# Reading a minibinder's interface with a DUF4325 domain

An arginine stands out on this target, at the point where a loop turns into a helix. It can pair with an acid, donate hydrogen bonds or offer its long stem for packing. The target is a DUF4325 domain-containing protein from a Chloroflexota bacterium, possibly just one domain of it, and the binder is an 84-residue minibinder.

Target sequence: MDIALQAEPLYKDGSRSAGAQFAARLMAYLSESPDNRVVIDFSGVRTLGTGFADEAFGRLFLRLGAATFLSQLTFSNATRTVAASIDRAITMRVDSGASPEQFNNKVDS

Starting binder: MSKEEKLKKFKELYEEAYKILKKYEEKYEEEPDDPDDPPLSDDLLQLLIAYAISRPLLKHNGLDEEDLDVMIEKLEEGKEALEQ

All the structures and binding effects described here are computed, and none has been measured.

That arginine is the target's R80. In the starting model, the binder's Y28 and L40 rest against it. Binder helix 2 runs from a hydrophobic patch around the target's F75 toward its acidic D87 and D95, while helix 3 lies against the target's A67 and L70. Each trial mutates the best design so far and is compared with it.

## Helix 2 and the loop that follows

Trial 1. What does R55T, in helix 2, do to the starting design?

Result: Predicted binding is about the same, and the mutation is not kept. The binder's R55 forms a salt bridge with target D87 and a hydrogen bond with T91, whereas the short threonine makes no steady contact. Binder H60 meanwhile gains contacts with target V94 and D95, which may compensate. A convincing salt bridge can evidently be dispensable.

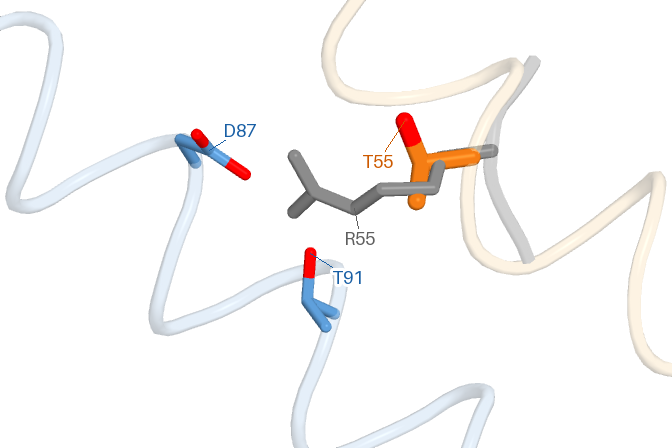
Binder mutation R55T near target D87 and T91, with the old side chain in gray, the new one in orange and target residues in blue. The close-ups each come from a single predicted structure, whose polar contacts are dashed; only those that persist from model to model count as bonds in the text.

Trial 2. How does helix 2 take L45Y together with R55M?

Result: The design is a far poorer predicted binder and is set aside. Binder L45 normally nestles against target F75, S76 and A78, but this variant cannot be placed on the target with confidence, so its contacts are unknown. Since threonine is tolerated at 55, suspicion falls on the bulky tyrosine, although neither mutation is tested alone.

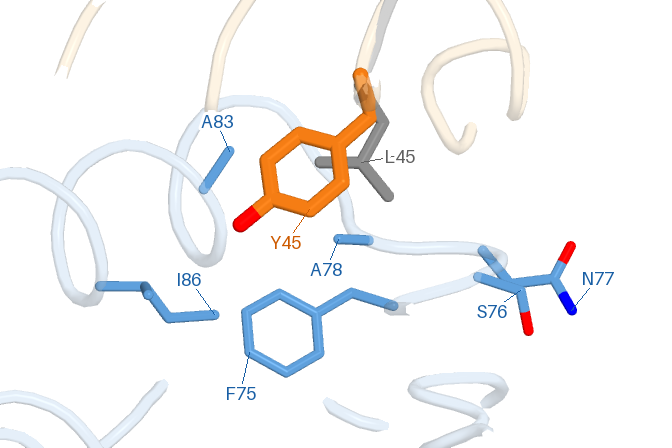
L45Y, with target F75, S76, A78 and their neighbours.

Trial 3. What about H60K, in the loop after helix 2?

Result: The modelled interface improves, and K60 is carried forward. The histidine only grazes target V94, and the lysine has no steady partner. Elsewhere, binder D33 gains a salt bridge to target R80, I53 reaches target A66 and R55 packs against target T91, while binder L48 leaves target A83. The local contacts do not explain the gain, which may be indirect.

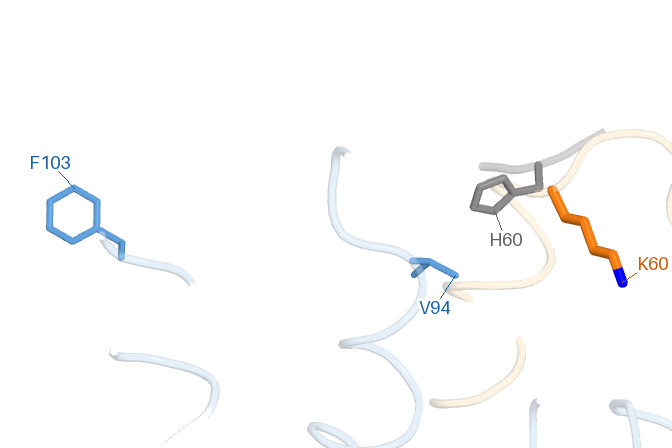
H60K, with target V94 and F103.

Trial 4. What happens when I49Q and R55E enter helix 2?

Result: There is a large predicted loss, so both are dropped. Binder I49 lies against target F75 and I86. Glutamine touches F75 and L70 instead, bringing a polar amide into hydrophobic surroundings. Glutamate at 55 loses the arginine's contacts with target D87 and T91 and may be repelled by D87. Binder D33 also loses target R80. Either mutation could be responsible.

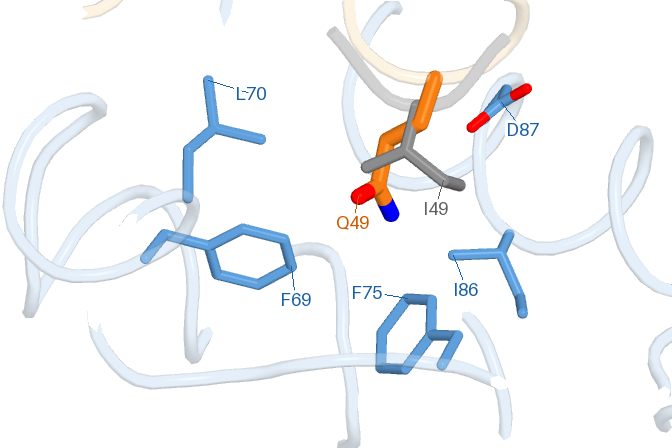
I49Q, with target L70, F75, I86 and nearby residues.

Trial 5. How do A52G and P56V fare, one helical turn apart?

Result: The design is predicted to bind better, and both mutations stay. Binder A52 packs against target D87, which glycine only brushes. Binder P56 touches target F61 and V94, and valine shifts to T91 and V94. Farther away, binder D37 and D42 gain hydrogen bonds to target T81 and the backbone of N77, while a few packing contacts disappear. Replacing proline restores a backbone NH and may let the helix settle differently, but the credit belongs to the pair.

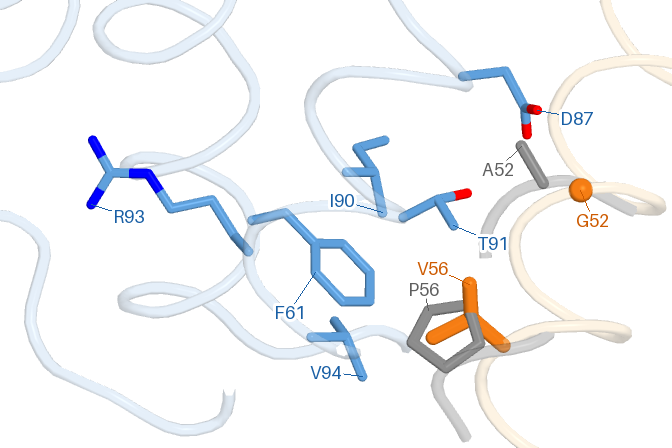
P56V and A52G, with target F61, D87, T91, V94 and their neighbours.

Trial 6. What follows from D42S and L57Y, at opposite ends of helix 2?

Result: The modelled interaction gets much weaker, and neither is kept. Serine loses binder D42's packing on target S76 and its hydrogen bond to the N77 backbone. Binder L57 touches target A66, and tyrosine adds F61. The larger ring may crowd this spot, though the loss at 42 could also contribute.

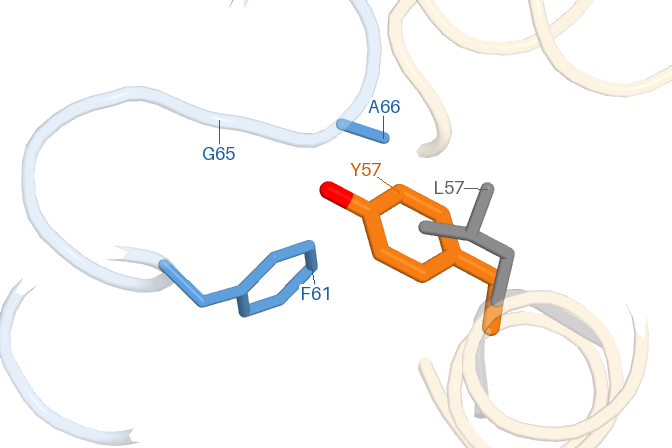
L57Y, with target F61, G65 and A66.

## Helix 3 and the region around target R80

Trial 7. What is the effect of V70W in helix 3?

Result: This variant is predicted to bind far worse, and valine stays. Binder V70 rests on target A67, and tryptophan reaches S71 as well, while binder D42 loses target S76 and N77. With only one mutation, the loss traces to position 70. The large indole probably disturbs how the binder sits, despite touching more of the target.

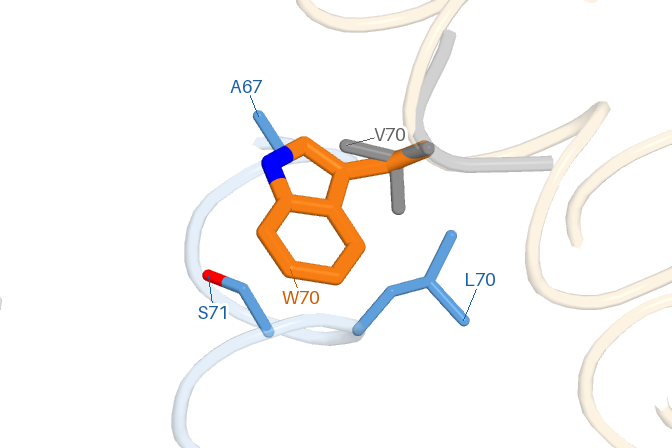
V70W, with target A67, L70 and S71.

Trial 8. What does E29D do in the loop after helix 1?

Result: The modelled interface is about as good as before, and E29 remains. Neither acid touches the target steadily, and the charge is conserved. Binder D42 loses its hydrogen bond to the target's N77 backbone here too, which suggests that this bond alone does not explain the losses in trials 6 and 7.

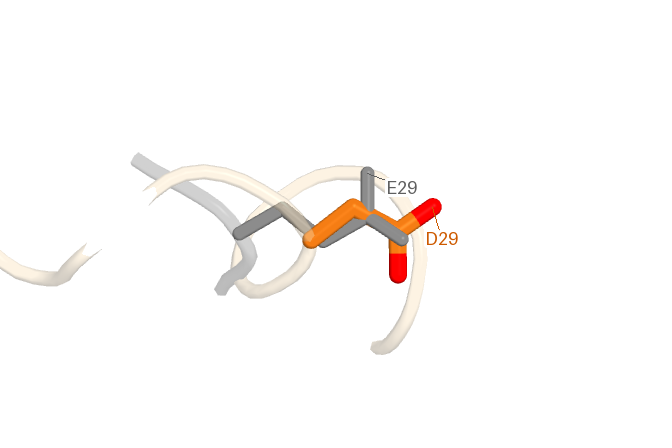
E29D, with the old binder laid onto the new pose and no target residue near enough to draw.

Trial 9. How about Y28Q in helix 1, along with D36F in the loop?

Result: Predicted binding hardly changes, so the pair is not adopted. Binder Y28 packs against target R80, and glutamine hydrogen-bonds to it instead. Binder D36 only skims target R46, whereas F36 packs against it and forms a hydrogen bond through its backbone. Binder D42 loses target S76 and N77. The arginines seem to accept either polar or packing partners.

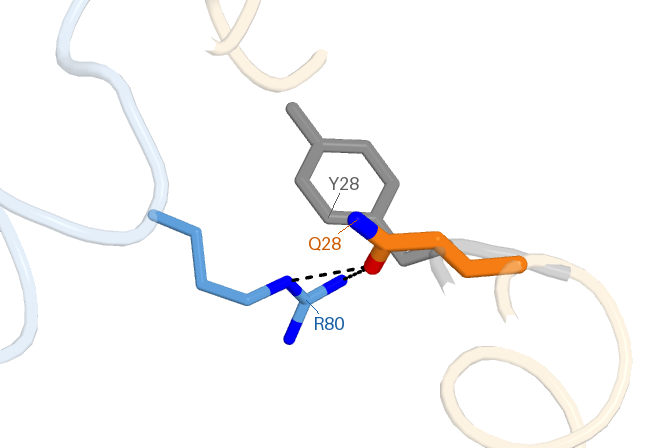
Y28Q, with target R80.

Trial 10. What comes of E31D, in the same loop?

Result: There is no clear predicted gain or loss, and E31 is retained. Neither side chain holds a steady target contact, so shortening the acid probably matters little. Binder D42's bond to the target's N77 backbone again disappears.

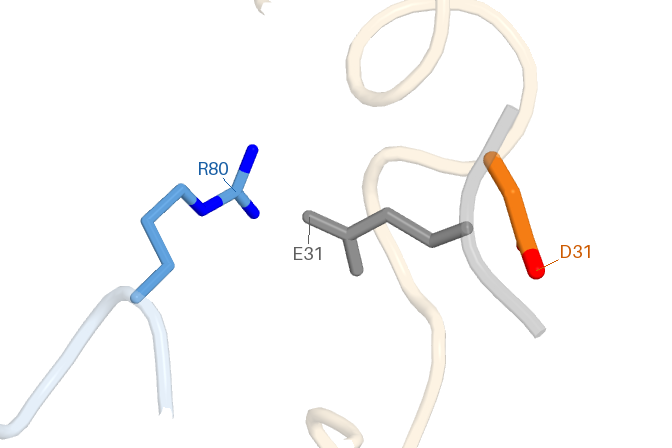
E31D, with target R80.

## The edges of the site and the hydrophobic patch

Trial 11. What do E25L in helix 1 and K59R in helix 2 do together?

Result: They make a better predicted binder, and both are carried forward. Binder position 25 has no steady target contact before or after. Arginine at 59 keeps the lysine's salt bridge to target D95, perhaps with better geometry from its broad guanidinium group. In the loop, binder P32 gains a backbone hydrogen bond to target R80 and P35 packs against target R46 and T47, while binder D37 releases target T81. The contribution of each mutation is unknown.

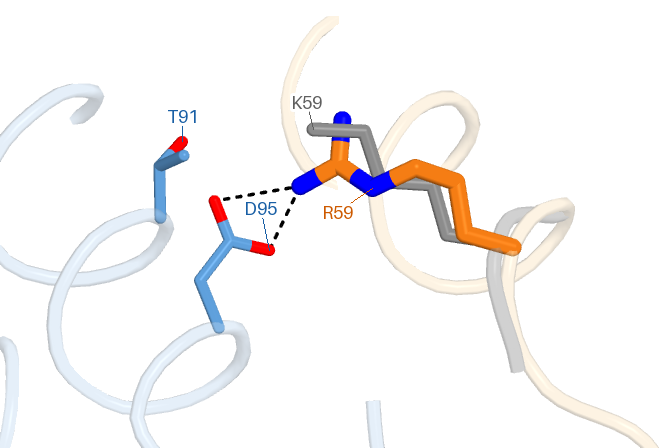
K59R, with target T91 and D95.

Trial 12. How does E29D fare in this new background?

Result: The modelled interaction is again essentially unchanged, and the mutation is left out. Neither acid finds a steady target partner, in agreement with trial 8.

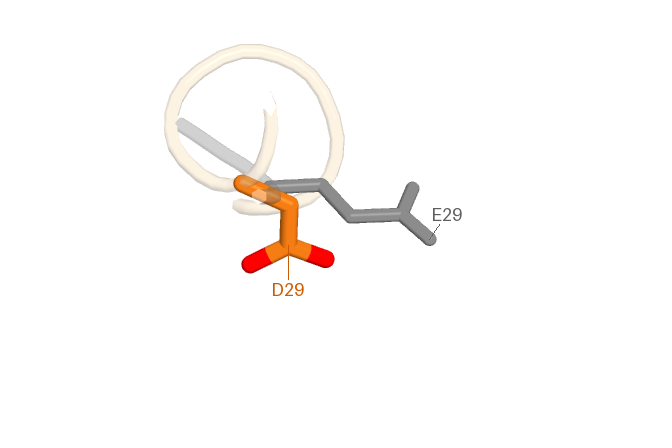
E29D, with no target residue close enough to show.

Trial 13. What happens with L45A and G52S in helix 2?

Result: The modelled interface deteriorates sharply, and both are discarded. Alanine gives up binder L45's contacts with target F75, S76 and A78. Serine at 52 packs against target D87 and hydrogen-bonds to it, while binder V56 loses target T91. Taken with trial 2, this suggests that position 45 needs a side chain of about leucine's size, though the serine might also wedge the helix away.

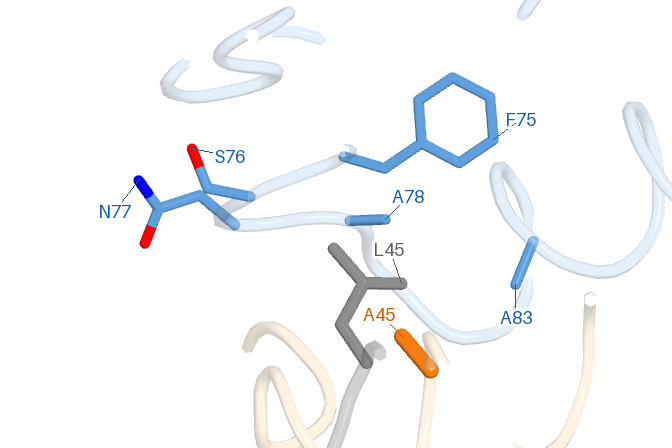
L45A, with target F75, S76, A78 and their neighbours.

Trial 14. What about L40I in the loop and R59I in helix 2?

Result: The design is predicted to bind worse, so L40 and R59 stay. Isoleucine at 40 preserves the backbone-to-backbone hydrogen bond with target A78 and the packing on R80, but loses T79. Isoleucine at 59 cannot form the salt bridge to target D95. Binder L45, I53 and V56 gain some packing, while binder R55 loses its hydrogen bond to target T91 and P35 leaves target T47. The missing charge pair is a plausible cause, but it is not isolated.

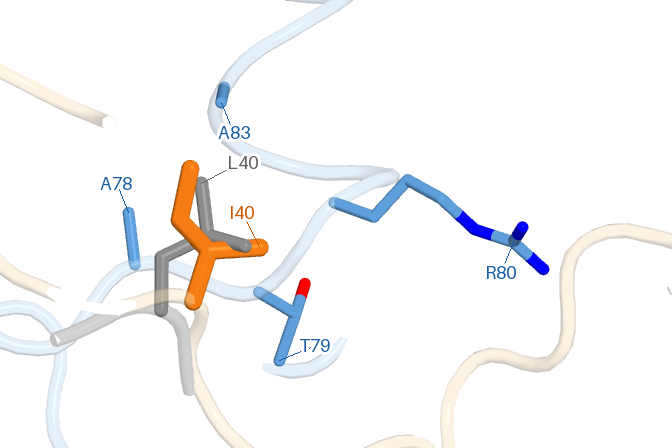
L40I, with target A78, T79, R80 and A83.

## The loop after helix 1

Trial 15. What does P32N do within this loop?

Result: Predicted binding stays about level, and proline is kept. Binder P32's backbone hydrogen bond to target R80 vanishes, and asparagine makes no steady contact. Binder D33 and P35 also lose partners, but binder E29 now pairs with target R80 and D37 engages target T79. The loop appears able to swap one set of contacts for another.

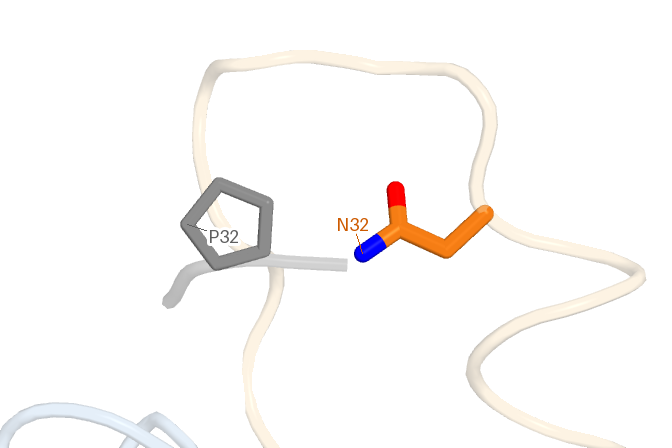
P32N, with the old binder laid onto the new pose and no target residue within drawing range.

Trial 16. What is the effect of E30R in the loop with E80N in helix 3?

Result: The design is neither a better nor a poorer predicted binder to any clear degree, and the pair is not kept. Neither position contacts the target steadily, before or after. Target R80 trades binder P32 and D33 for L25, binder P35 leaves target R46, and binder D37 packs on target T79. These exchanges may roughly cancel.

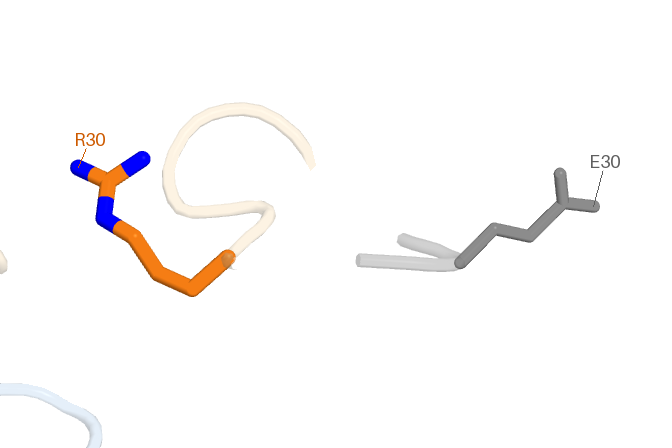
E30R, with the old binder laid onto the new pose and no target residue close enough to draw.

## What this target wants from a binder

The best design overall comes from trial 11 and carries E25L, A52G, P56V, K59R and H60K. It is predicted to bind far better than the start, with a confidently modelled interface.

Final binder: MSKEEKLKKFKELYEEAYKILKKYLEKYEEEPDDPDDPPLSDDLLQLLIAYGISRVLLRKNGLDEEDLDVMIEKLEEGKEALEQ

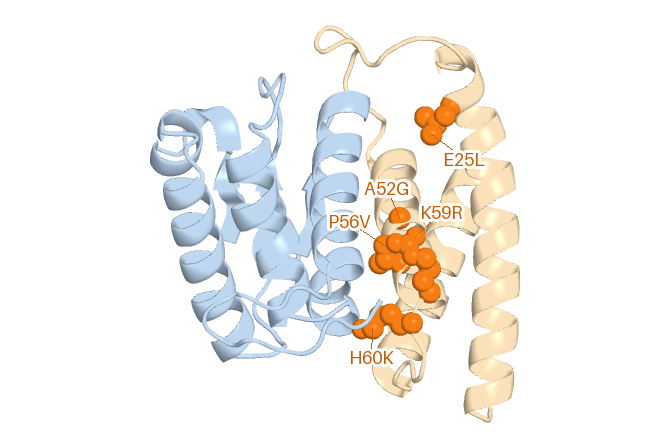
The whole final complex, with the target in pale blue, the binder in pale orange and the side chains that differ from the start as orange spheres.

The predictions favor a closely fitting hydrophobic face on helix 2. Binder L45 and I49 cover target F75, and binder I53, never mutated here, meets target F61, F69, L70 and I90. Glycine at binder position 52 and valine at 56 are favored as a pair, with the valine against target T91 and V94. Binder L57 and V70 offer moderate aliphatic side chains to target A66 and A67.

At the edges, the models favor a positive side chain at binder position 59, facing target D95, and lysine over histidine at 60. Binder R55 pairs with target D87 but can give way to threonine in the starting design. Binder L40 holds the backbone of target A78, while the loop's D33 and D37 pair with target R80 and its D36 with target R46. That loop tolerates several changes at little predicted cost.

The clearest thing to avoid is tryptophan at binder position 70. Paired mutations also caution against a much larger or smaller residue at 45, a polar one at 49, an acid at 55, tyrosine at 57 and loss of the charge at 59. Overall, the predictions favor side chains that match the available space and charge over those that simply touch more of the target.